# A nanobody against an alphaproteobacterial DUF2141 protein

The nanobody covers a patch of strands and loops on a DUF2141 domain-containing protein from Alphaproteobacteria. Phenylalanines, methionines and prolines make this surface largely hydrophobic, with several lysines among them.

Target sequence: MFKPALIAALVGLVAQPVNAETLTVHFSKLTPKGTLMVALYKGEEAYKGGKPAAAQQVTVSADTATATFDVEPGQYGLKMFHDVNGNGKMDTNPFGMPVEPFAFSNNAKGRMGPATWADAVFEVKGDTTQDIAF

Starting nanobody: EVQLLESGGGEVQPGGSLRLSCAASGFTVGNSFMSWYRQAPGKQREWVSTINWFGVTYYAESVKGRFTISRDNAKNTLYLQMSSLRAEDTAVYYCAKAAFDNDGGHYYVGAAYWGQGTLVTVKP

Predicted complex (target, then binder):
Amino acid sequence: MFKPALIAALVGLVAQPVNAETLTVHFSKLTPKGTLMVALYKGEEAYKGGKPAAAQQVTVSADTATATFDVEPGQYGLKMFHDVNGNGKMDTNPFGMPVEPFAFSNNAKGRMGPATWADAVFEVKGDTTQDIAF
Amino acid sequence: EVQLLESGGGEVQPGGSLRLSCAASGFTVGNSFMSWYRQAPGKQREWVSTINWFGVTYYAESVKGRFTISRDNAKNTLYLQMSSLRAEDTAVYYCAKAAFDNDGGHYYVGAAYWGQGTLVTVKP
Repeated sequence: MFKPALIAALVGLVAQPVNAETLTVHFSKLTPKGTLMVALYKGEEAYKGGKPAAAQQVTVSADTATATFDVEPGQYGLKMFHDVNGNGKMDTNPFGMPVEPFAFSNNAKGRMGPATWADAVFEVKGDTTQDIAF
Repeated sequence: EVQLLESGGGEVQPGGSLRLSCAASGFTVGNSFMSWYRQAPGKQREWVSTINWFGVTYYAESVKGRFTISRDNAKNTLYLQMSSLRAEDTAVYYCAKAAFDNDGGHYYVGAAYWGQGTLVTVKP
């Protein structure tokens, strides 16, 4: 006597990604310690104040590192931060003010705030790379 | 429009506790660097604590172990739980949204927007 098995397989869980592209992010000019925190945002609204589509922490042991994401095709932005001390301790300048190494997709620069969507946006279409120098 | 509204200040005995709140609008607290600063009478404003958009927290040495910064992203609110309060903690406390300047690959996490402040008085 067999169990109907269930095809629960029907999992209909068609919530699976329909298309998955590989985004590879290459980091350079890293201080070789600590943790790199990488957040990937899909679309302008998410980038400006929404939730990331994916995030990773990368242990940094060399002056380069790599993160990969499997994501749907679309427009994206990256916000990144290097926690050099590894325990959430922020470096300070000689005046005691906090400083942090940040980076954004396209090596975009922010002034008075994070880099703008217009400067940080990139498309994922097929296998895509971002080369980010800290 | 960015707005920051602090509350929760008041008078407290030495060794006491207070929780400060900062209601934010016009931006998302959880996707920003948020800070607390304070200014004691006759002193310059000084940095107290920061929480970054990854949830990592930082503290000035003078408050480490006594103060805890946190946030509630659903309420878009920043908090500062203060305990073991001392007379030198008497100050106006300000909620701040950070600014960044990434010239040369280094970023300063300073304040771009300030609230009006809430007074904390620790009685002698």

All structures and binding effects here come from computation, not experiment. Residues are numbered sequentially along each chain, not by an antibody scheme, and belong to the binder unless marked as the target's.

## CDR3, CDR2 and the target's strands

Tyr107Ser, in CDR3, gives a better predicted binder and becomes the baseline. The tyrosine rests against target Glu100 and Pro101, whereas serine only grazes target Val99. Elsewhere, Phe100 reaches target Phe104 and Asp103 forms a salt bridge with target Lys109, so removing the ring may let the loop settle differently.

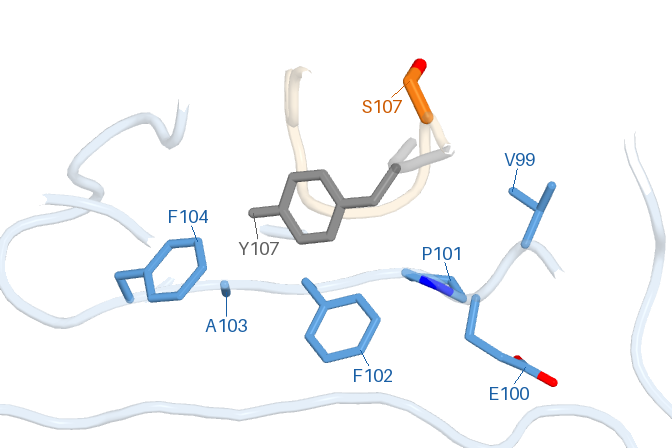
Tyr107Ser beside target Val99, Glu100 and Pro101, with the old side chain gray, the new one orange and target residues blue. Here and below, any dashes link polar atoms that lie close in one sampled model; the discussion ignores those that don't recur across predictions.

Phe54Asp, in CDR2, makes a far poorer predicted binder. The phenylalanine lies against target Met37, Ala39, Lys79, Met80, Phe81 and Phe102, while the aspartate design has no reliable placement. Burying a carboxylate in this greasy patch probably costs more than the nearby lysine repays.

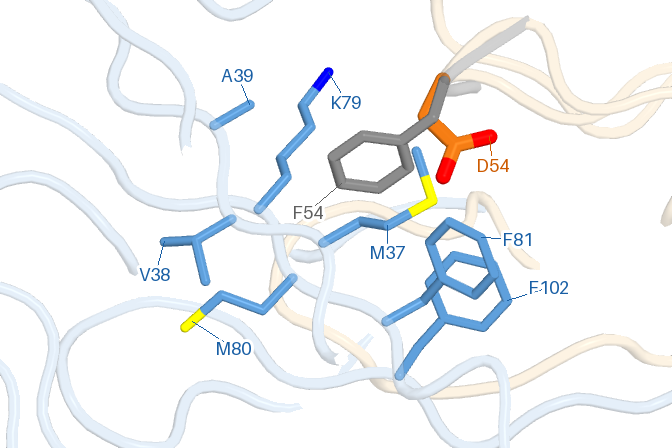
Phe54Asp laid onto the earlier design's pose, with target Met37, Ala39, Lys79 and Phe81.

With Phe54Ile in CDR2 and Ala99Val and Asn102Phe in CDR3, the design is a much poorer predicted binder, and its position on the target is uncertain. In the baseline, Ala99 has no steady contact, but Asn102 touches target Phe104 and hydrogen-bonds to the backbone of target Phe102 and Gly110. Losing that amide could matter, though no replacement is isolated.

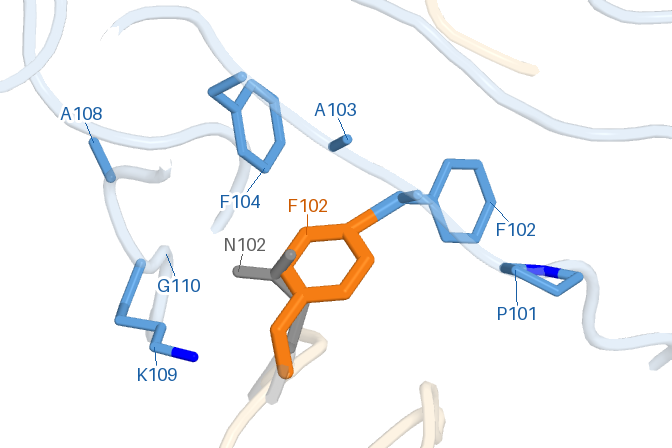
Asn102Phe with target Phe102, Phe104 and Gly110.

Asn31Val, Val56Phe and Tyr108Gln, one in each CDR, together yield a far poorer predicted binder. Baseline Asn31 hydrogen-bonds to target Lys79 and the backbone of target Lys48, Val56 meets target Met37 and Phe81, and Tyr108 meets target Met97. No dependable complex emerges, leaving lost hydrogen bonds or crowding as possibilities only.

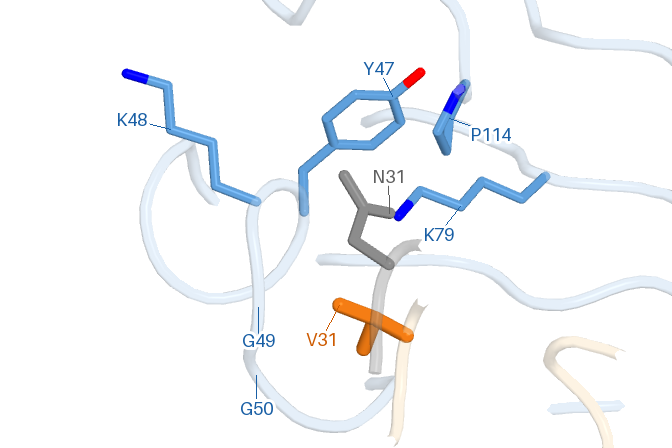
Asn31Val with target Tyr47, Lys48 and Lys79.

Combining Phe54Ile with Tyr108Thr and Gly110Lys in CDR3 produces a better predicted binder, and all three enter the baseline. Ile54 keeps target Ala39, Lys79, Met80 and Phe81, Thr108 gives up target Met97, and Lys110 lies against target Met112, where glycine only brushed target Met97. Asp101 takes over from Lys97 in bonding to the backbone of target Met112, and Asn31 loses its bond to target Lys48. Isoleucine is evidently tolerated in this combination.

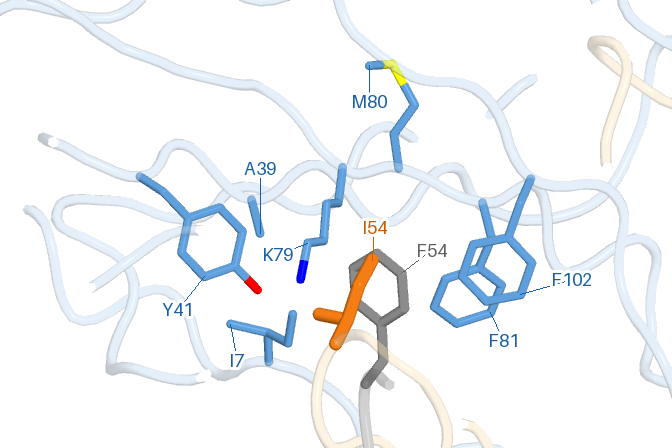
Phe54Ile with target Ala39, Lys79, Met80 and Phe81.

## Around target Phe102

Phe33Leu in CDR1, with Asn52Arg and Thr57Val in CDR2, makes a much poorer predicted binder that cannot be placed with certainty. Baseline Phe33 sits against target Met97 and Phe102, Asn52 skims target Phe81 and Phe102, and Thr57 hardly reaches the target. The lost ring or a bulky charge beside the aromatic patch could be responsible.

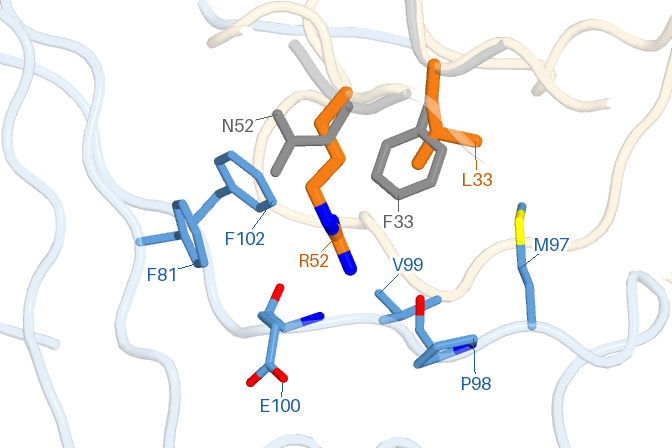
Asn52Arg and Phe33Leu laid onto the earlier design's pose, with target Phe81, Met97 and Phe102.

The CDR2 replacement Trp53Leu gives a far better predicted binder and is carried forward. Leucine retains the tryptophan's contacts with target Phe102, Phe104 and Pro114, dropping target Gly113. Phe33 gains target Val99, Ile54 trades target Met80 for Met37, and Tyr58 hydrogen-bonds to target Glu100. The smaller hydrophobe seems to let its neighbors seat more favorably.

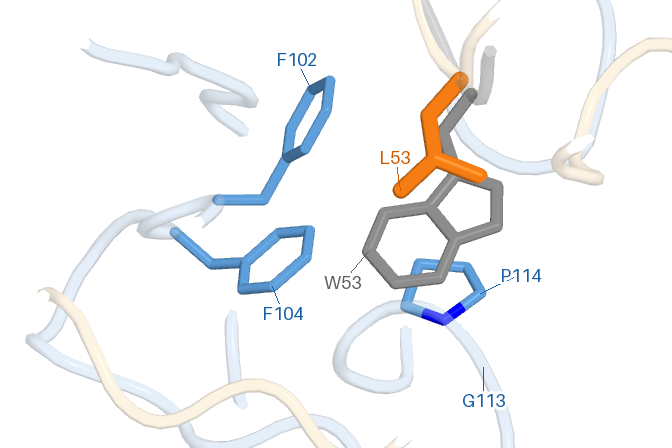
Trp53Leu with target Phe102, Phe104, Gly113 and Pro114.

Ile54Trp, joined by Phe100Tyr and Asp103Tyr in CDR3, results in a far poorer predicted binder with no trustworthy pose. Baseline Ile54 nestles among target Met37, Ala39, Tyr41, Lys79, Phe81 and Phe102. Phe100 makes backbone hydrogen bonds with target Met112 and Gly113, and Asp103 contacts target Lys109. Each replacement adds bulk, so crowding is plausible.

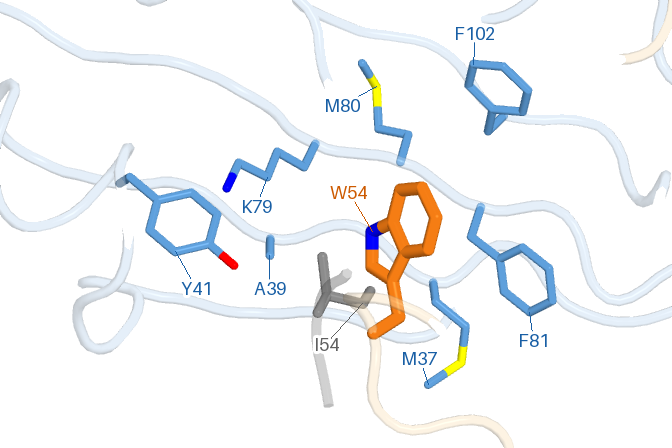
Ile54Trp with target Met37, Ala39, Tyr41 and Phe81.

## CDR1 and the target's helical edge

With Gly30Tyr, the design is a poorer predicted binder. Glycine just brushes target Gly49, while tyrosine covers target Gly49 and Gly50. However, framework Asn73 loses its hydrogen bond to the backbone of target Gly49, which may outweigh the added packing.

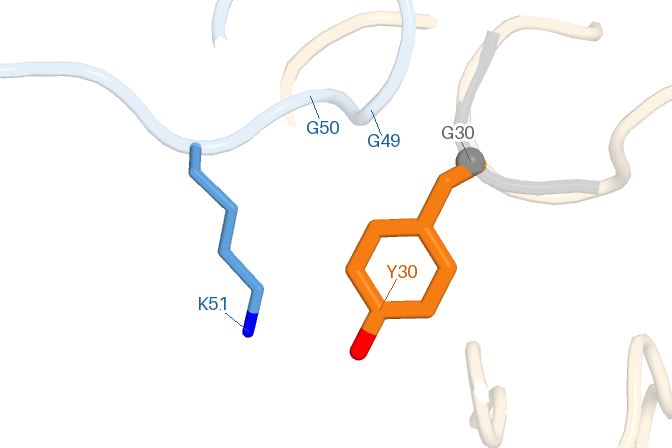
Gly30Tyr with target Gly49, Gly50 and Lys51.

Asn31Tyr also gives a poorer predicted binder. Tyrosine keeps target Lys48, adds packing against target Tyr47, Lys79 and Pro114, and bonds to the backbone of target Ala115. Yet the asparagine's hydrogen bond to target Lys79 disappears, as does Tyr58's packing against target Glu100. The wider footprint apparently does not compensate.

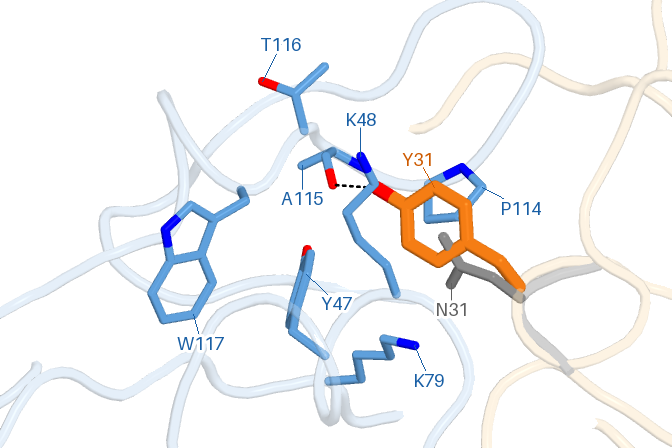
Asn31Tyr with target Tyr47, Lys48, Lys79 and Ala115.

## CDR3 along the target's loops

Ala99Leu, Asp101Thr and Gly105Ile together make a much poorer predicted binder. Leu99 touches target Met112 just as alanine does, and Ile105 lacks even glycine's faint contacts. Thr101 loses the aspartate's hydrogen bond to the backbone of target Met112, and Asp103 leaves target Lys109. A looser hold on this loop is a likely cause, though the replacements cannot be separated.

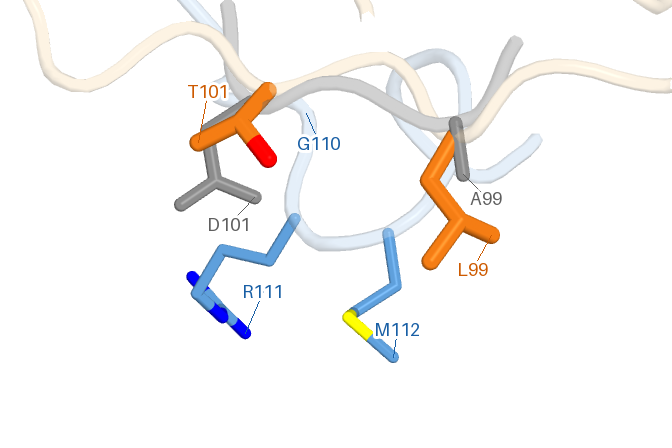
Asp101Thr and Ala99Leu with target Gly110, Arg111 and Met112.

Asn102Gln is a comparable predicted binder, so the baseline keeps asparagine. Both amides rest on target Phe104 and preserve the backbone pairing with target Gly110. A new backbone bond between Gly104 and target Phe102 brings no evident benefit.

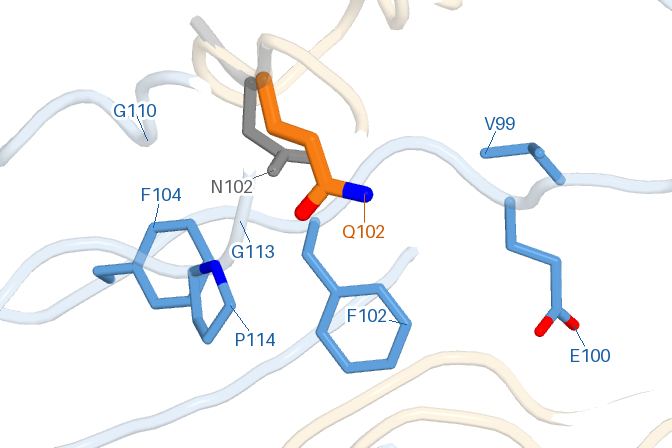
Asn102Gln with target Phe102, Phe104 and Gly110.

A design carrying Asn102Arg, Gly105Asp and Ser107Ala is a far poorer predicted binder. Arg102 contacts target Lys109 in place of target Phe104 and Gly110, while positions 105 and 107 remain marginal. Despite some new packing elsewhere, Phe33, Trp47 and Ile54 lose target Val99, Pro98 and Phe102, respectively, suggesting a shift across the interface.

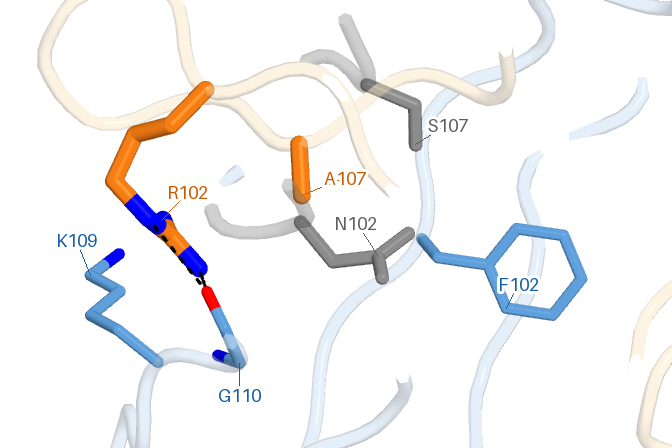
Asn102Arg and Ser107Ala with target Phe102, Lys109 and Gly110, the old binder laid onto the new pose.

Lys110Gly restores the starting residue and yields a much poorer predicted binder. Packing against target Met112 gives way to a glancing contact with target Met97, and Phe33, Tyr37 and Trp47 lose their packing along target Met97 to Val99. This replacement isolates the value of Lys110 in the baseline, where its long aliphatic stem may steady the binder's orientation.

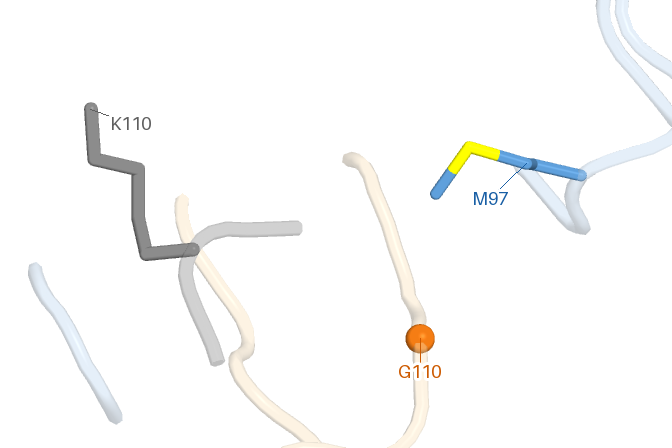
Lys110Gly with target Met97, the old binder laid onto the new pose.

## The center and rim of the interface

Asn31Asp, Asn52Pro and Phe100Lys, spanning the CDRs, give a far poorer predicted binder whose pose is unresolved. In the baseline, Asn31 bonds to target Lys79, Asn52 lies against target Phe102, and the Phe100 backbone pairs with target Met112 and Gly113. Proline could distort CDR2, or the new charges could fit badly.

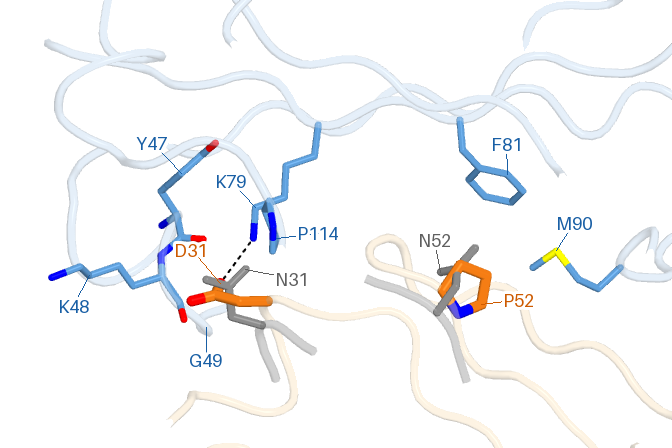
Asn31Asp and Asn52Pro with target Lys48, Lys79 and Phe81.

His106Lys, in CDR3, leaves an about equally good predicted binder and is not retained. Either side chain only skims target Pro101, consistent with a peripheral position.

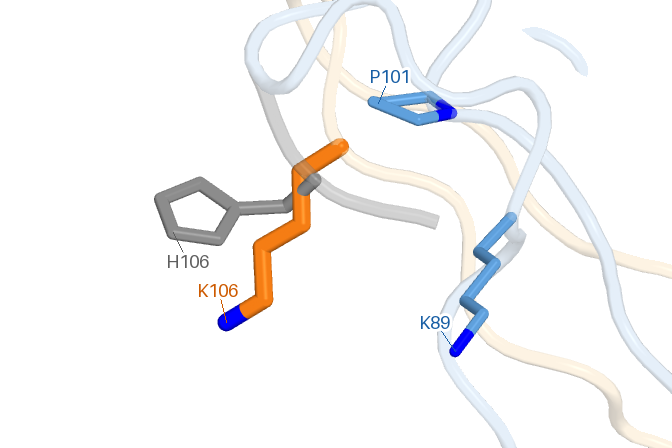
His106Lys with target Lys89 and Pro101.

Leu53Trp and Ile54Asp in CDR2, plus Gly104Arg in CDR3, make a much poorer predicted binder with no reliable placement. Leu53 and Ile54 cover the hydrophobic patch around target Phe81 and Phe102, while Gly104 lightly touches target Pro101 to Ala103, Ala133 and Phe134. The result agrees with the earlier single replacements at 53 and 54, leaving arginine's share unknown.

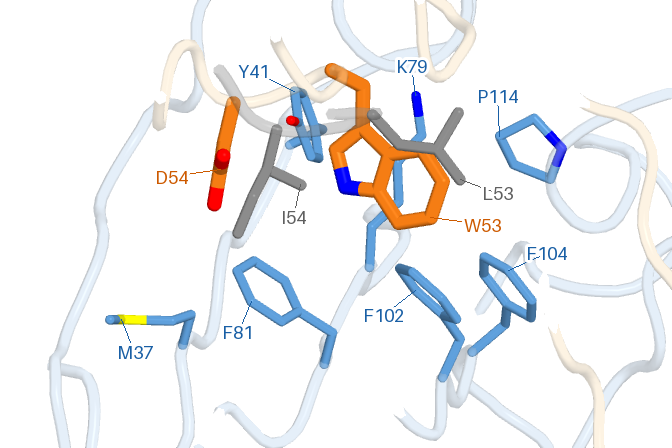
Leu53Trp and Ile54Asp with target Met37, Phe81, Phe102 and Phe104.

## The whole interface

The best design carries Trp53Leu, Phe54Ile, Tyr107Ser, Tyr108Thr and Gly110Lys. It is a far better predicted binder than the start, with a confidently modelled interface.

Final nanobody: EVQLLESGGGEVQPGGSLRLSCAASGFTVGNSFMSWYRQAPGKQREWVSTINLIGVTYYAESVKGRFTISRDNAKNTLYLQMSSLRAEDTAVYYCAKAAFDNDGGHSTVKAAYWGQGTLVTVKP

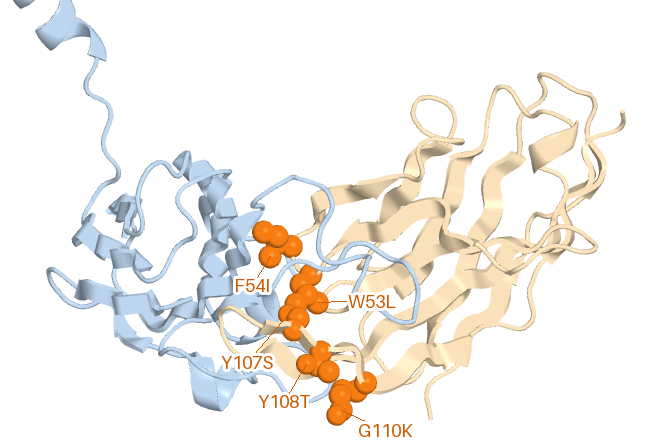
The final complex, with the target pale blue, the binder pale orange and side chains that differ from the start as orange spheres.

The predictions favor compact hydrophobic side chains in CDR2: leucine at 53 against target Phe102, Phe104 and Pro114, and a nonpolar residue at 54 on the strands around target Phe81. Isoleucine serves there, though its effect is never isolated. In CDR3, they favor serine over tyrosine at 107 and lysine over glycine at 110, beside target Met112. Residues 100 to 102 hydrogen-bond to the backbone of that target loop, with aspartate at 101 and either amide at 102. In CDR1, they favor Gly30 and an Asn31 that bonds to target Lys79.

The predictions argue against aspartate at 54, tryptophan at 53 and tyrosine at 30 or 31. On this surface, a larger ring can add local contacts while costing others nearby, and still make a poorer predicted binder.